# Fitting a nanobody to the protease Prp

How does a binder hold on to a surface that is part grease and part acid? That was the problem at this site on the ribosomal processing cysteine protease Prp, from a Clostridiaceae bacterium. Leucines and a tyrosine offered nonpolar packing, while nearby carboxylates and a strand's backbone needed polar partners.

The target: MITVKVKRRSDGFPYALSCTGHAGYAEAGADIICAAVTALATTTLSALTDIIAVEVDYHLADGDIRCEVQQTEGLSAKQREGIVLLFDTFELGCEQLARSYNNEYIKVMRAR

The starting nanobody: EVQLVESGGGLVQAGGSLRLSCVASGINVKSVALAWYRQPPGNERDWVATIKPLGTEYADSVKGRFTVSRDNAKNTLYLQMNSLEPEDTATYYCWDKSKNIWGQGTLVTVSS

In silico complex, binder last:
């Protein structure tokens, strides 16, 4: 099971993601669900640094992917809108992937 | 409070090699997109190379001759320039995309 979280400030602004665990769909190196989640997460990381142009802390390891915007104060309006779009798209992608496999391999944690 | 300081420029004969350094403070070179640009005399700044958390990119004119790298422990960005040509003559700048901060530049002169 892969657990996916998007961390948000009290005002709802998303600033971090984490993907932990393994899908268990297939063996390591052949697990298309793990590969798909990794692609979504690493594309989000790249877009944050290259397109949005913000400083990002990250950890990329087997079964442990984390990505966090370093500083959320002093961002331009365009940067803030882009960050919201990127994290919302990432969460959407993970939710769609979870449903495509009957919610058996991916759990997207929602804050209430 | 982000500062970038280039060094290593100088006079070199065509076919020679030179390594430029860009020491950063106020950011972590691991966490941002950083780039080298150059400004030939009397011309606009041209993109040379970019280093990001997940890769590097090069302008076609320098591909195969130049290598961008970083030393995270020294918080320093490097540009290794090989097989230098007179048209590589320029002031070389490092650039932090996250804060839109430029260094002061270091002059490279390639003599025929």
């Amino acid at each position: 099971m892969i657990t996916v979280k998007v961390k948000r400030r009290s005002d709802g602004f998303p600033y971090a993601l984490s993907c932990t665990g393994h899908a268990g769909y297939a063996e390591a190196g052949a697990d298309i669900i793990c590969a798909a989640v990794t692609a979504l997460a690493t594309t989000t990381l790249s877009a944050l640094t290259d397109i949005i142009a913000v400083e990002v802390d990250y950890h990329l390891a087997d079964g442990d992917i984390r990505c966090e915007v370093q500083q959320t104060e002093g961002l331009s309006a365009k940067q803030r809108e882009g960050i919201v779009l990127l994290f919302d798209t990432f969460e959407l992608g993970c939710e769609q992937l979870a449903r495509s496999y009957n919610n058996e391999y991916i759990k997207v944690m929602r804050a209430r | 409070e982000v500062q970038l300081v280039e060094s290593g420029g100088g006079l070199v004969q065509a076919g020679g090699s030179l390594r430029l350094s860009c020491v950063a403070s106020g950011i972590n070179v691991k966490s941002v997109a950083l780039a080298w640009y150059r400004q030939p005399p009397g011309n606009e700044r041209d993109w040379v190379a970019t280093i990001k958390p997940l890769g590097t990119e090069y302008a076609d004119s320098v591909k195969g001759r130049f290598t961008v790298s970083r030393d995270n422990a020294k918080n320093t960005l490097y540009l290794q320039m090989n097989s230098l040509e007179p048209e590589d003559t320029a002031t070389y700048y490092c650039w932090d995309k996250s804060k839109n901060i430029w260094g002061q530049g270091t002059l490279v002169t390639v003599s025929s």

Every structure and outcome here was predicted by computer, and none was checked by experiment. Numbering runs sequentially along each chain, without an antibody scheme.

At the start, the binder's CDR1 loop lay along target E55, V56 and Y58. CDR2 reached the helix carrying L45, T49 and D50, and CDR3 met target D50, A53 and V54. Each candidate made one or two swaps in the running best, initially this starting design.

## Around the target's carboxylates

With S31→R and S98→F, the binder appeared in the prediction to bind far less tightly. S31 had hydrogen-bonded to the backbone of target V56, and S98 had rested against target V54. No reliable pose emerged. Either larger side chain might have crowded the interface, and both were dropped.

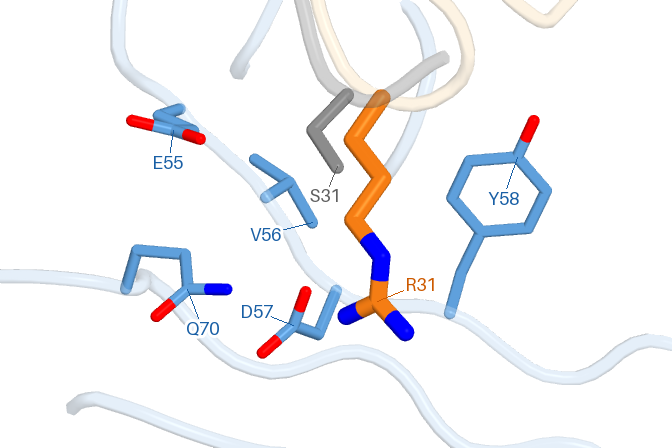
S31→R laid onto the earlier pose near target E55, V56 and Y58, with the old side chain gray, the new one orange and target residues blue. Throughout, dashed lines are the polar contacts of just the one model drawn; only those that persist from model to model count as bonds in the text.

My read on A33→H with K99→R was a probable gain in predicted affinity. A33 had only grazed target T49, whereas histidine hydrogen-bonded to target D50. K99 had lacked a steady partner, whereas arginine formed a salt bridge with target E55 and leaned on Q71. Both suited an acidic surface, though this candidate could not divide the credit. It became the running best.

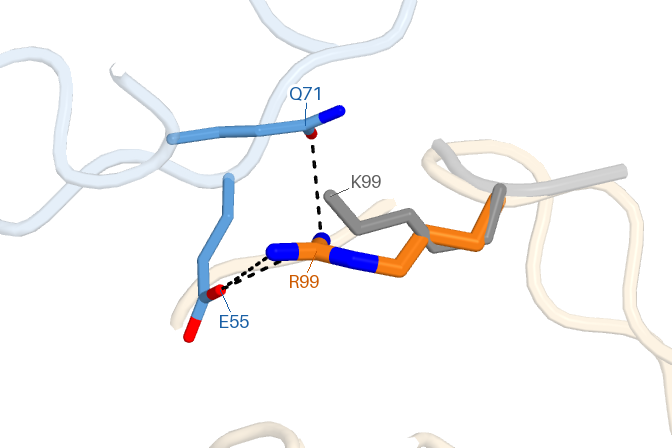
K99→R beside target E55 and Q71.

Assessed by computation, V32→S badly underperformed the running best. Valine had packed against target E55, and with serine there was no trustworthy pose. Its branched side chain may have supported CDR1 in a way serine could not, so valine stayed.

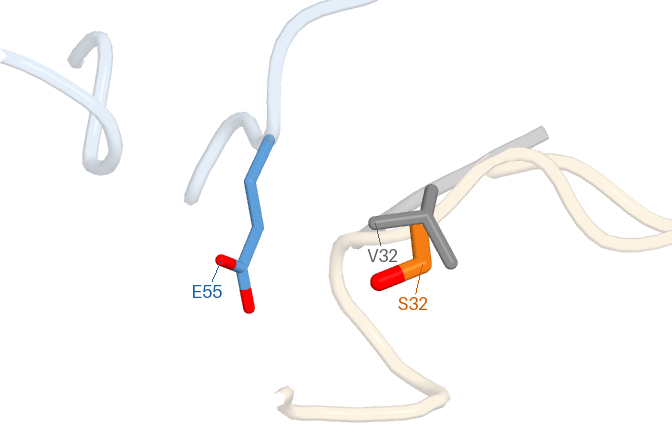
V32→S beside target E55.

## Between helix and strand

The sequence containing P53→I was predicted to bind much more tightly. Proline had touched target T49 and Y58; isoleucine kept both and added L45, plausibly filling the nonpolar space better. Binder S31 gained a hydrogen bond to target D57, and S98 one to Q71. Although binder K52 lost its salt bridge to D50 and L54 its contact with L45, this became the running best.

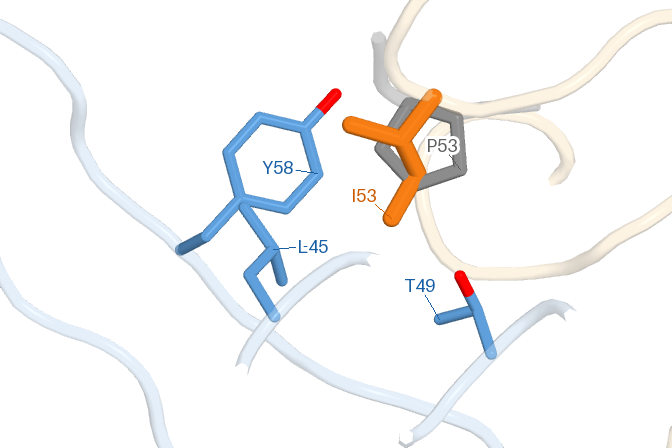
P53→I among target L45, T49 and Y58.

When S31→G was introduced, the computed verdict was improvement. Glycine gave up serine's side-chain hydrogen bonds to target V56 and D57 but kept the backbone pairing with V56. Binder K30 gained another hydrogen bond to the backbone of target Y58. Perhaps glycine let the loop settle against the strand. The swap was carried forward.

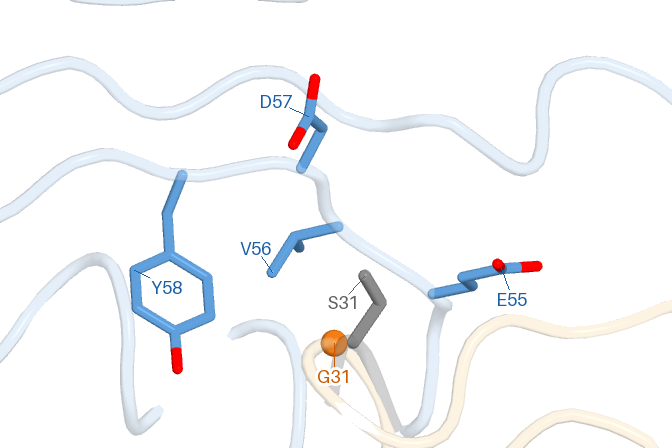
S31→G along target E55, V56, D57 and Y58.

Predicted affinity for the I53→Y variant fell sharply. Tyrosine kept target L45 and Y58 and reached T42, S46 and L60, but lost T49, while binder H33 stopped packing on target D50. Despite its wider reach, the ring probably disturbed the fit. Isoleucine stayed.

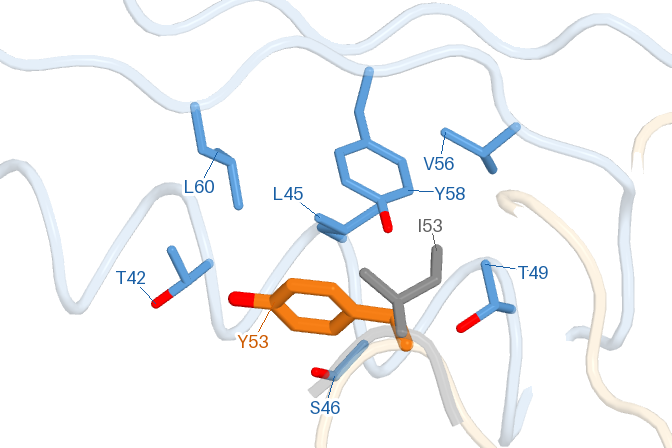
I53→Y among target T42, L45, S46, T49, Y58 and L60.

## CDR3 and the target's loops

With K97→R and S98→L, the modelled binder appeared to bind far less tightly. K97 had hydrogen-bonded to the backbone of target D50 and touched A53. S98 had nestled against target V54 and E55, with a backbone hydrogen bond to Q71. The pair gave no dependable pose, leaving the cause unresolved, and was discarded.

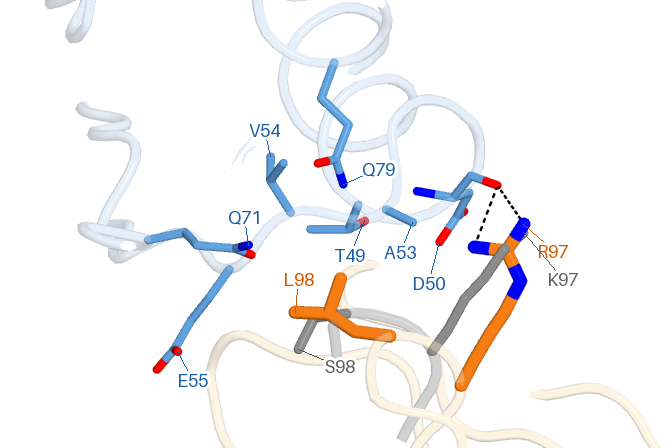
K97→R and S98→L near target D50, A53, V54, E55 and Q71.

I read S98→D as a probable large loss in predicted affinity. Changing this serine alone was enough to leave the pose uncertain. Aspartate would have put extra bulk and a negative charge beside target E55, and either could have hurt. Serine stayed.

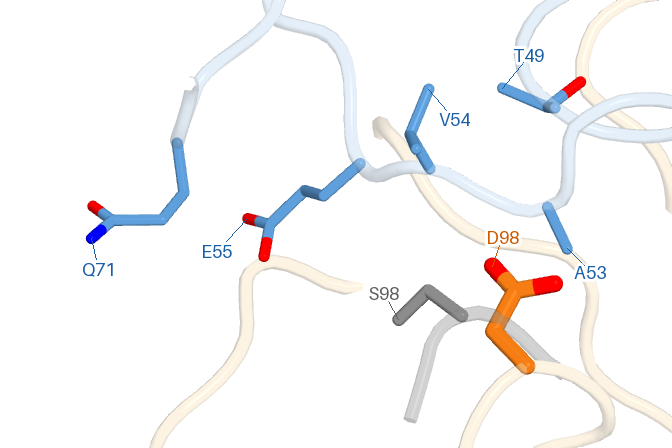
S98→D near target V54, E55 and Q71.

On assessment, R99→K was predicted to perform like the running best. Lysine lost arginine's contacts with target E55 and Q71, and binder S98 lost its bond to Q71, while N28 gained one to E55. The salt bridge thus seemed dispensable, hinting that H33 had supplied the earlier gain. With nothing won, arginine stayed.

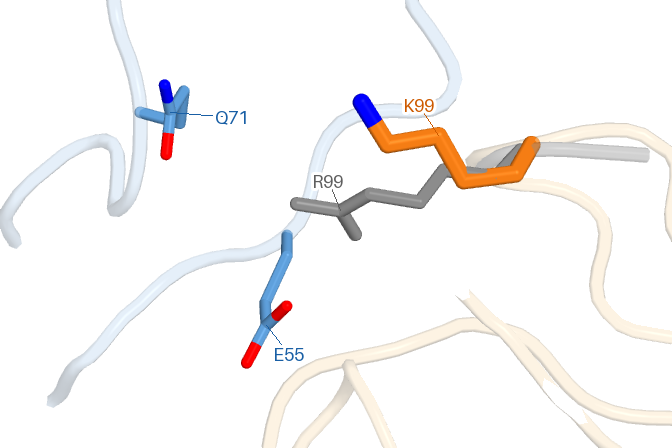
R99→K beside target E55 and Q71.

The sequence containing G31→W and S98→H was expected to bind far more loosely. No convincing pose remained to show glycine's pairing with target V56 or serine's contacts with V54, E55 and Q71. Rings may have been too bulky at either position, and neither was kept.

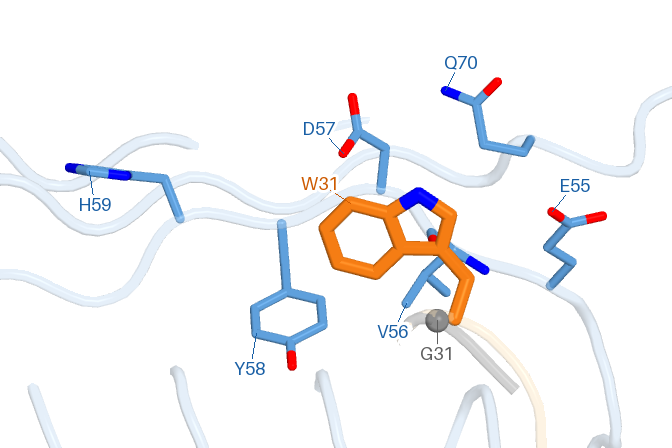
G31→W laid onto the earlier pose near target E55, V56, D57 and Y58.

## The helix face and the E55 loop

Once I53→M was introduced, the computed verdict was severe impairment. Methionine retained target L45, T49 and Y58, adding S46 and a backbone hydrogen bond to D50. Binder K30, however, lost its backbone bond to Y58. A long, flexible chain may have fitted less well than compact isoleucine, which stayed.

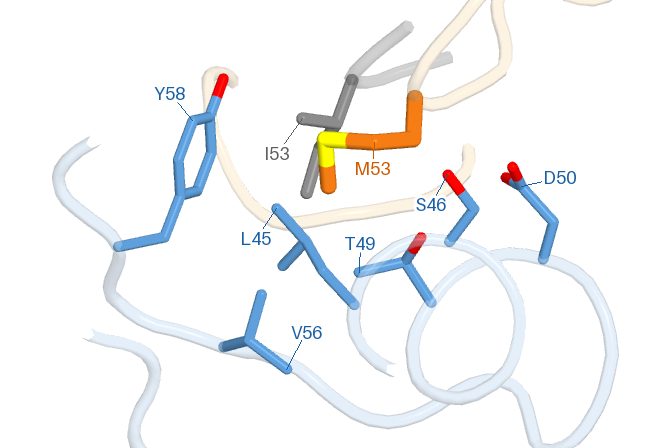
I53→M among target L45, S46, T49, D50 and Y58.

Predicted affinity for the I27→H, K97→L variant went down. Histidine only brushed target E55, where isoleucine had packed. Leucine still touched target A53 but could not replace lysine's hydrogen bond to the D50 backbone. Binder N28 and K30 also lost backbone bonds, and R99 left target Q71. Either swap could have been responsible, and both were dropped.

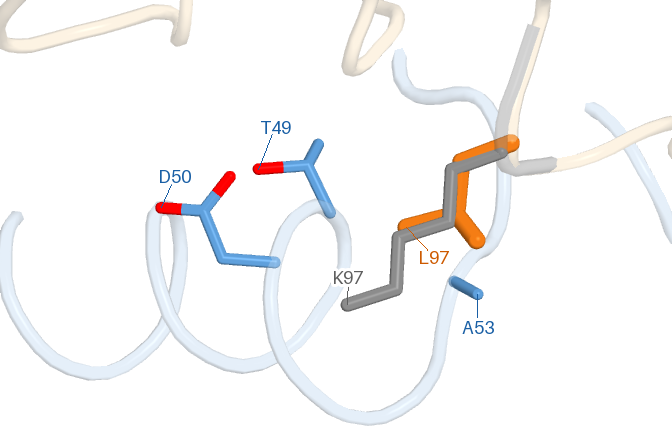
K97→L near target T49, D50 and A53.

With I27→V and V32→T, the binder appeared in the model to bind about as tightly. V27 still packed on target E55, while T32 scarcely reached it. Threonine shares valine's branched shape, which may explain why it was tolerated where serine was not. Binder K30 lost its backbone bond to target Y58 here too, so that bond alone seemed a poor guide to outcomes. The running best stood.

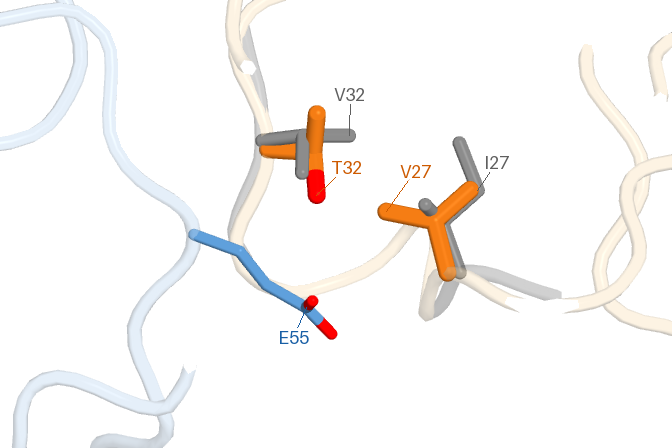
I27→V and V32→T beside target E55.

My read on K52→P was a probable steep loss in predicted affinity. Lysine had packed against target D50, which proline hardly touched, and K30's backbone bond again disappeared. Proline removed a positive charge near an acid and may also have strained CDR2. Lysine stayed.

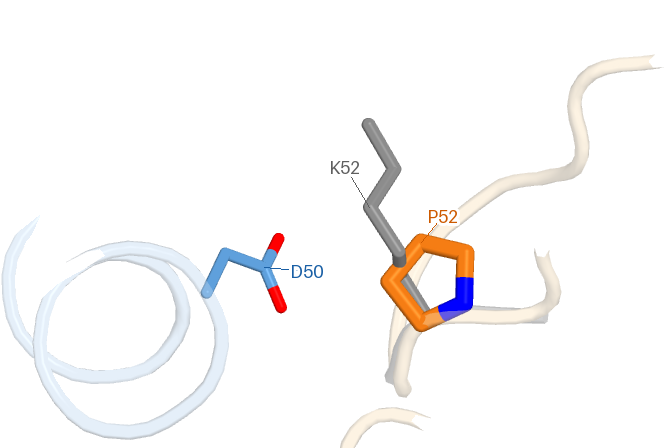
K52→P beside target D50.

Assessed in the model, N28→R with H33→R fell far short of the running best. R28 preserved the backbone hydrogen bond to target E55. R33 touched target D50 but lacked histidine's hydrogen bond, and binder S98 lost its bond to Q71. Whichever swap was responsible, adding positive charge was not enough, and the pair was discarded.

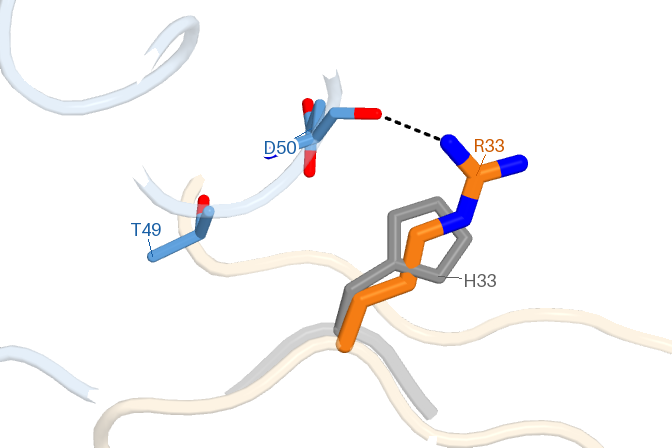
H33→R near target T49 and D50.

## Y58 and its neighbours

The sequence containing I53→T was predicted to bind more loosely. Threonine touched target T49 and Y58 and hydrogen-bonded to T49, but lost L45; K30's backbone bond went too. A hydroxyl was apparently a poor exchange for nonpolar packing, and isoleucine stayed.

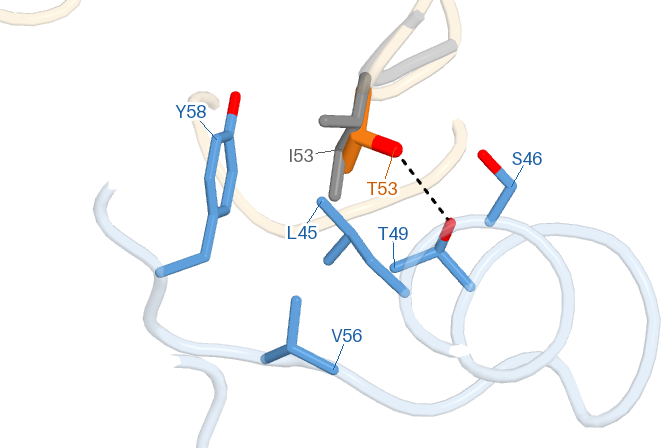
I53→T among target L45, T49 and Y58.

When I53→V was introduced, the computed verdict was essentially no change. Valine kept target L45, T49 and Y58. Like isoleucine, it is nonpolar and branches at the β-carbon, which seemed sufficient here. The running best was retained.

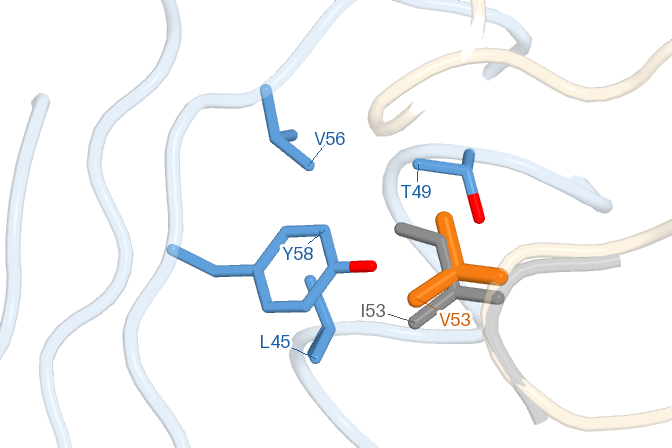
I53→V among target L45, T49 and Y58.

Predicted affinity for the I53→L variant dropped. Leucine touched the same target residues and added a backbone hydrogen bond to D50. Binder H33 gained contact with target T49, while K30 lost its backbone bond. These contacts did not explain the loss, but branching one carbon farther out may have. Isoleucine stayed.

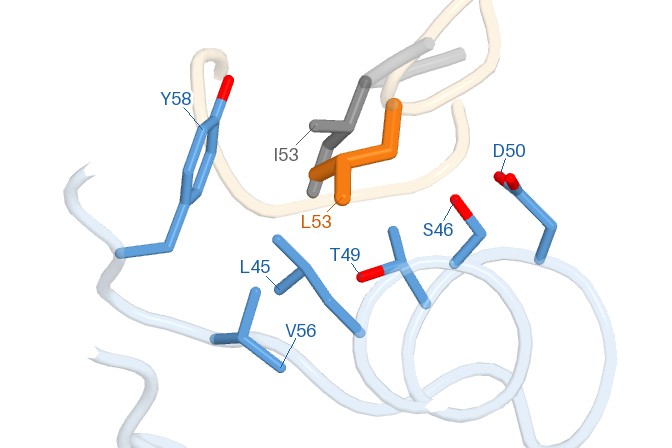
I53→L among target L45, T49, D50 and Y58.

With K30→I, the predicted binder appeared to bind far less tightly. Lysine had lain against target Y58 and hydrogen-bonded to it through both backbone and side chain. Isoleucine gave no credible pose, perhaps because it lacked lysine's reach and amino group. It was not kept.

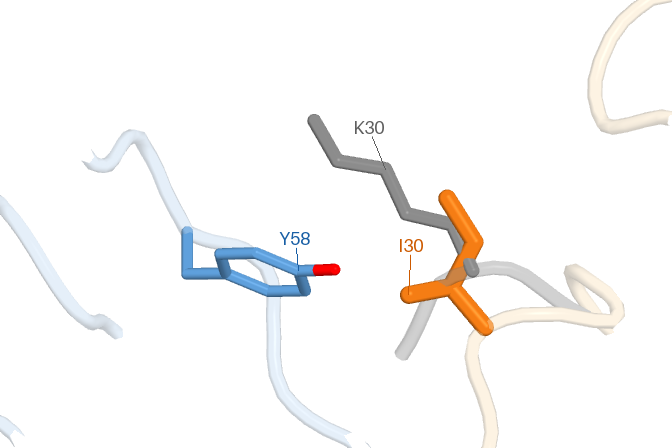
K30→I laid onto the earlier pose beside target Y58.

## The whole interface

The best design overall carried S31→G, A33→H, P53→I and K99→R. It was predicted to bind far better than the start, with a confidently modelled interface.

Its sequence: EVQLVESGGGLVQAGGSLRLSCVASGINVKGVHLAWYRQPPGNERDWVATIKILGTEYADSVKGRFTVSRDNAKNTLYLQMNSLEPEDTATYYCWDKSRNIWGQGTLVTVSS

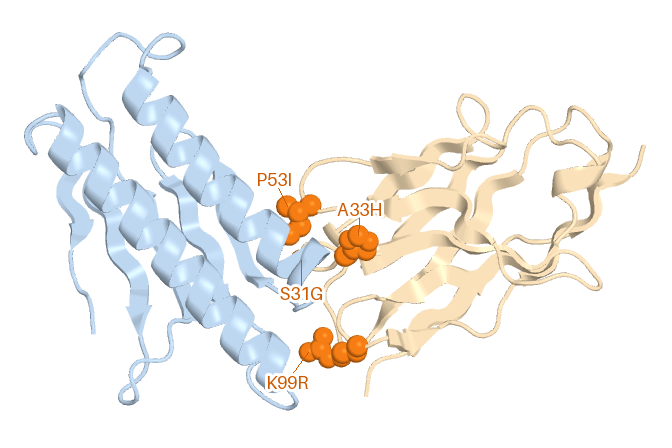
The final complex, with the target pale blue, the binder pale orange and side chains that differ from the start as orange spheres.

So what did this target want? Against its L45, T49 and Y58, the predictions favored a nonpolar, β-branched residue at binder position 53, either isoleucine or valine. Along its strand, they favored binder K30 and G31, with backbone pairing to V56 and a branched residue at 32. Around its D50, they favored binder H33, K52 and K97, though only K52 was changed alone. Binder position 98 did best as serine, while 99 accepted arginine or lysine.

The predictions argued against polar, aromatic, long or differently branched side chains at binder position 53, and against isoleucine at 30, serine at 32, proline at 52 and aspartate at 98. Bulk at 31 and 98 was also suspect, although it was tried only in paired swaps. Throughout, a good fit seemed to matter more than touching more of the target.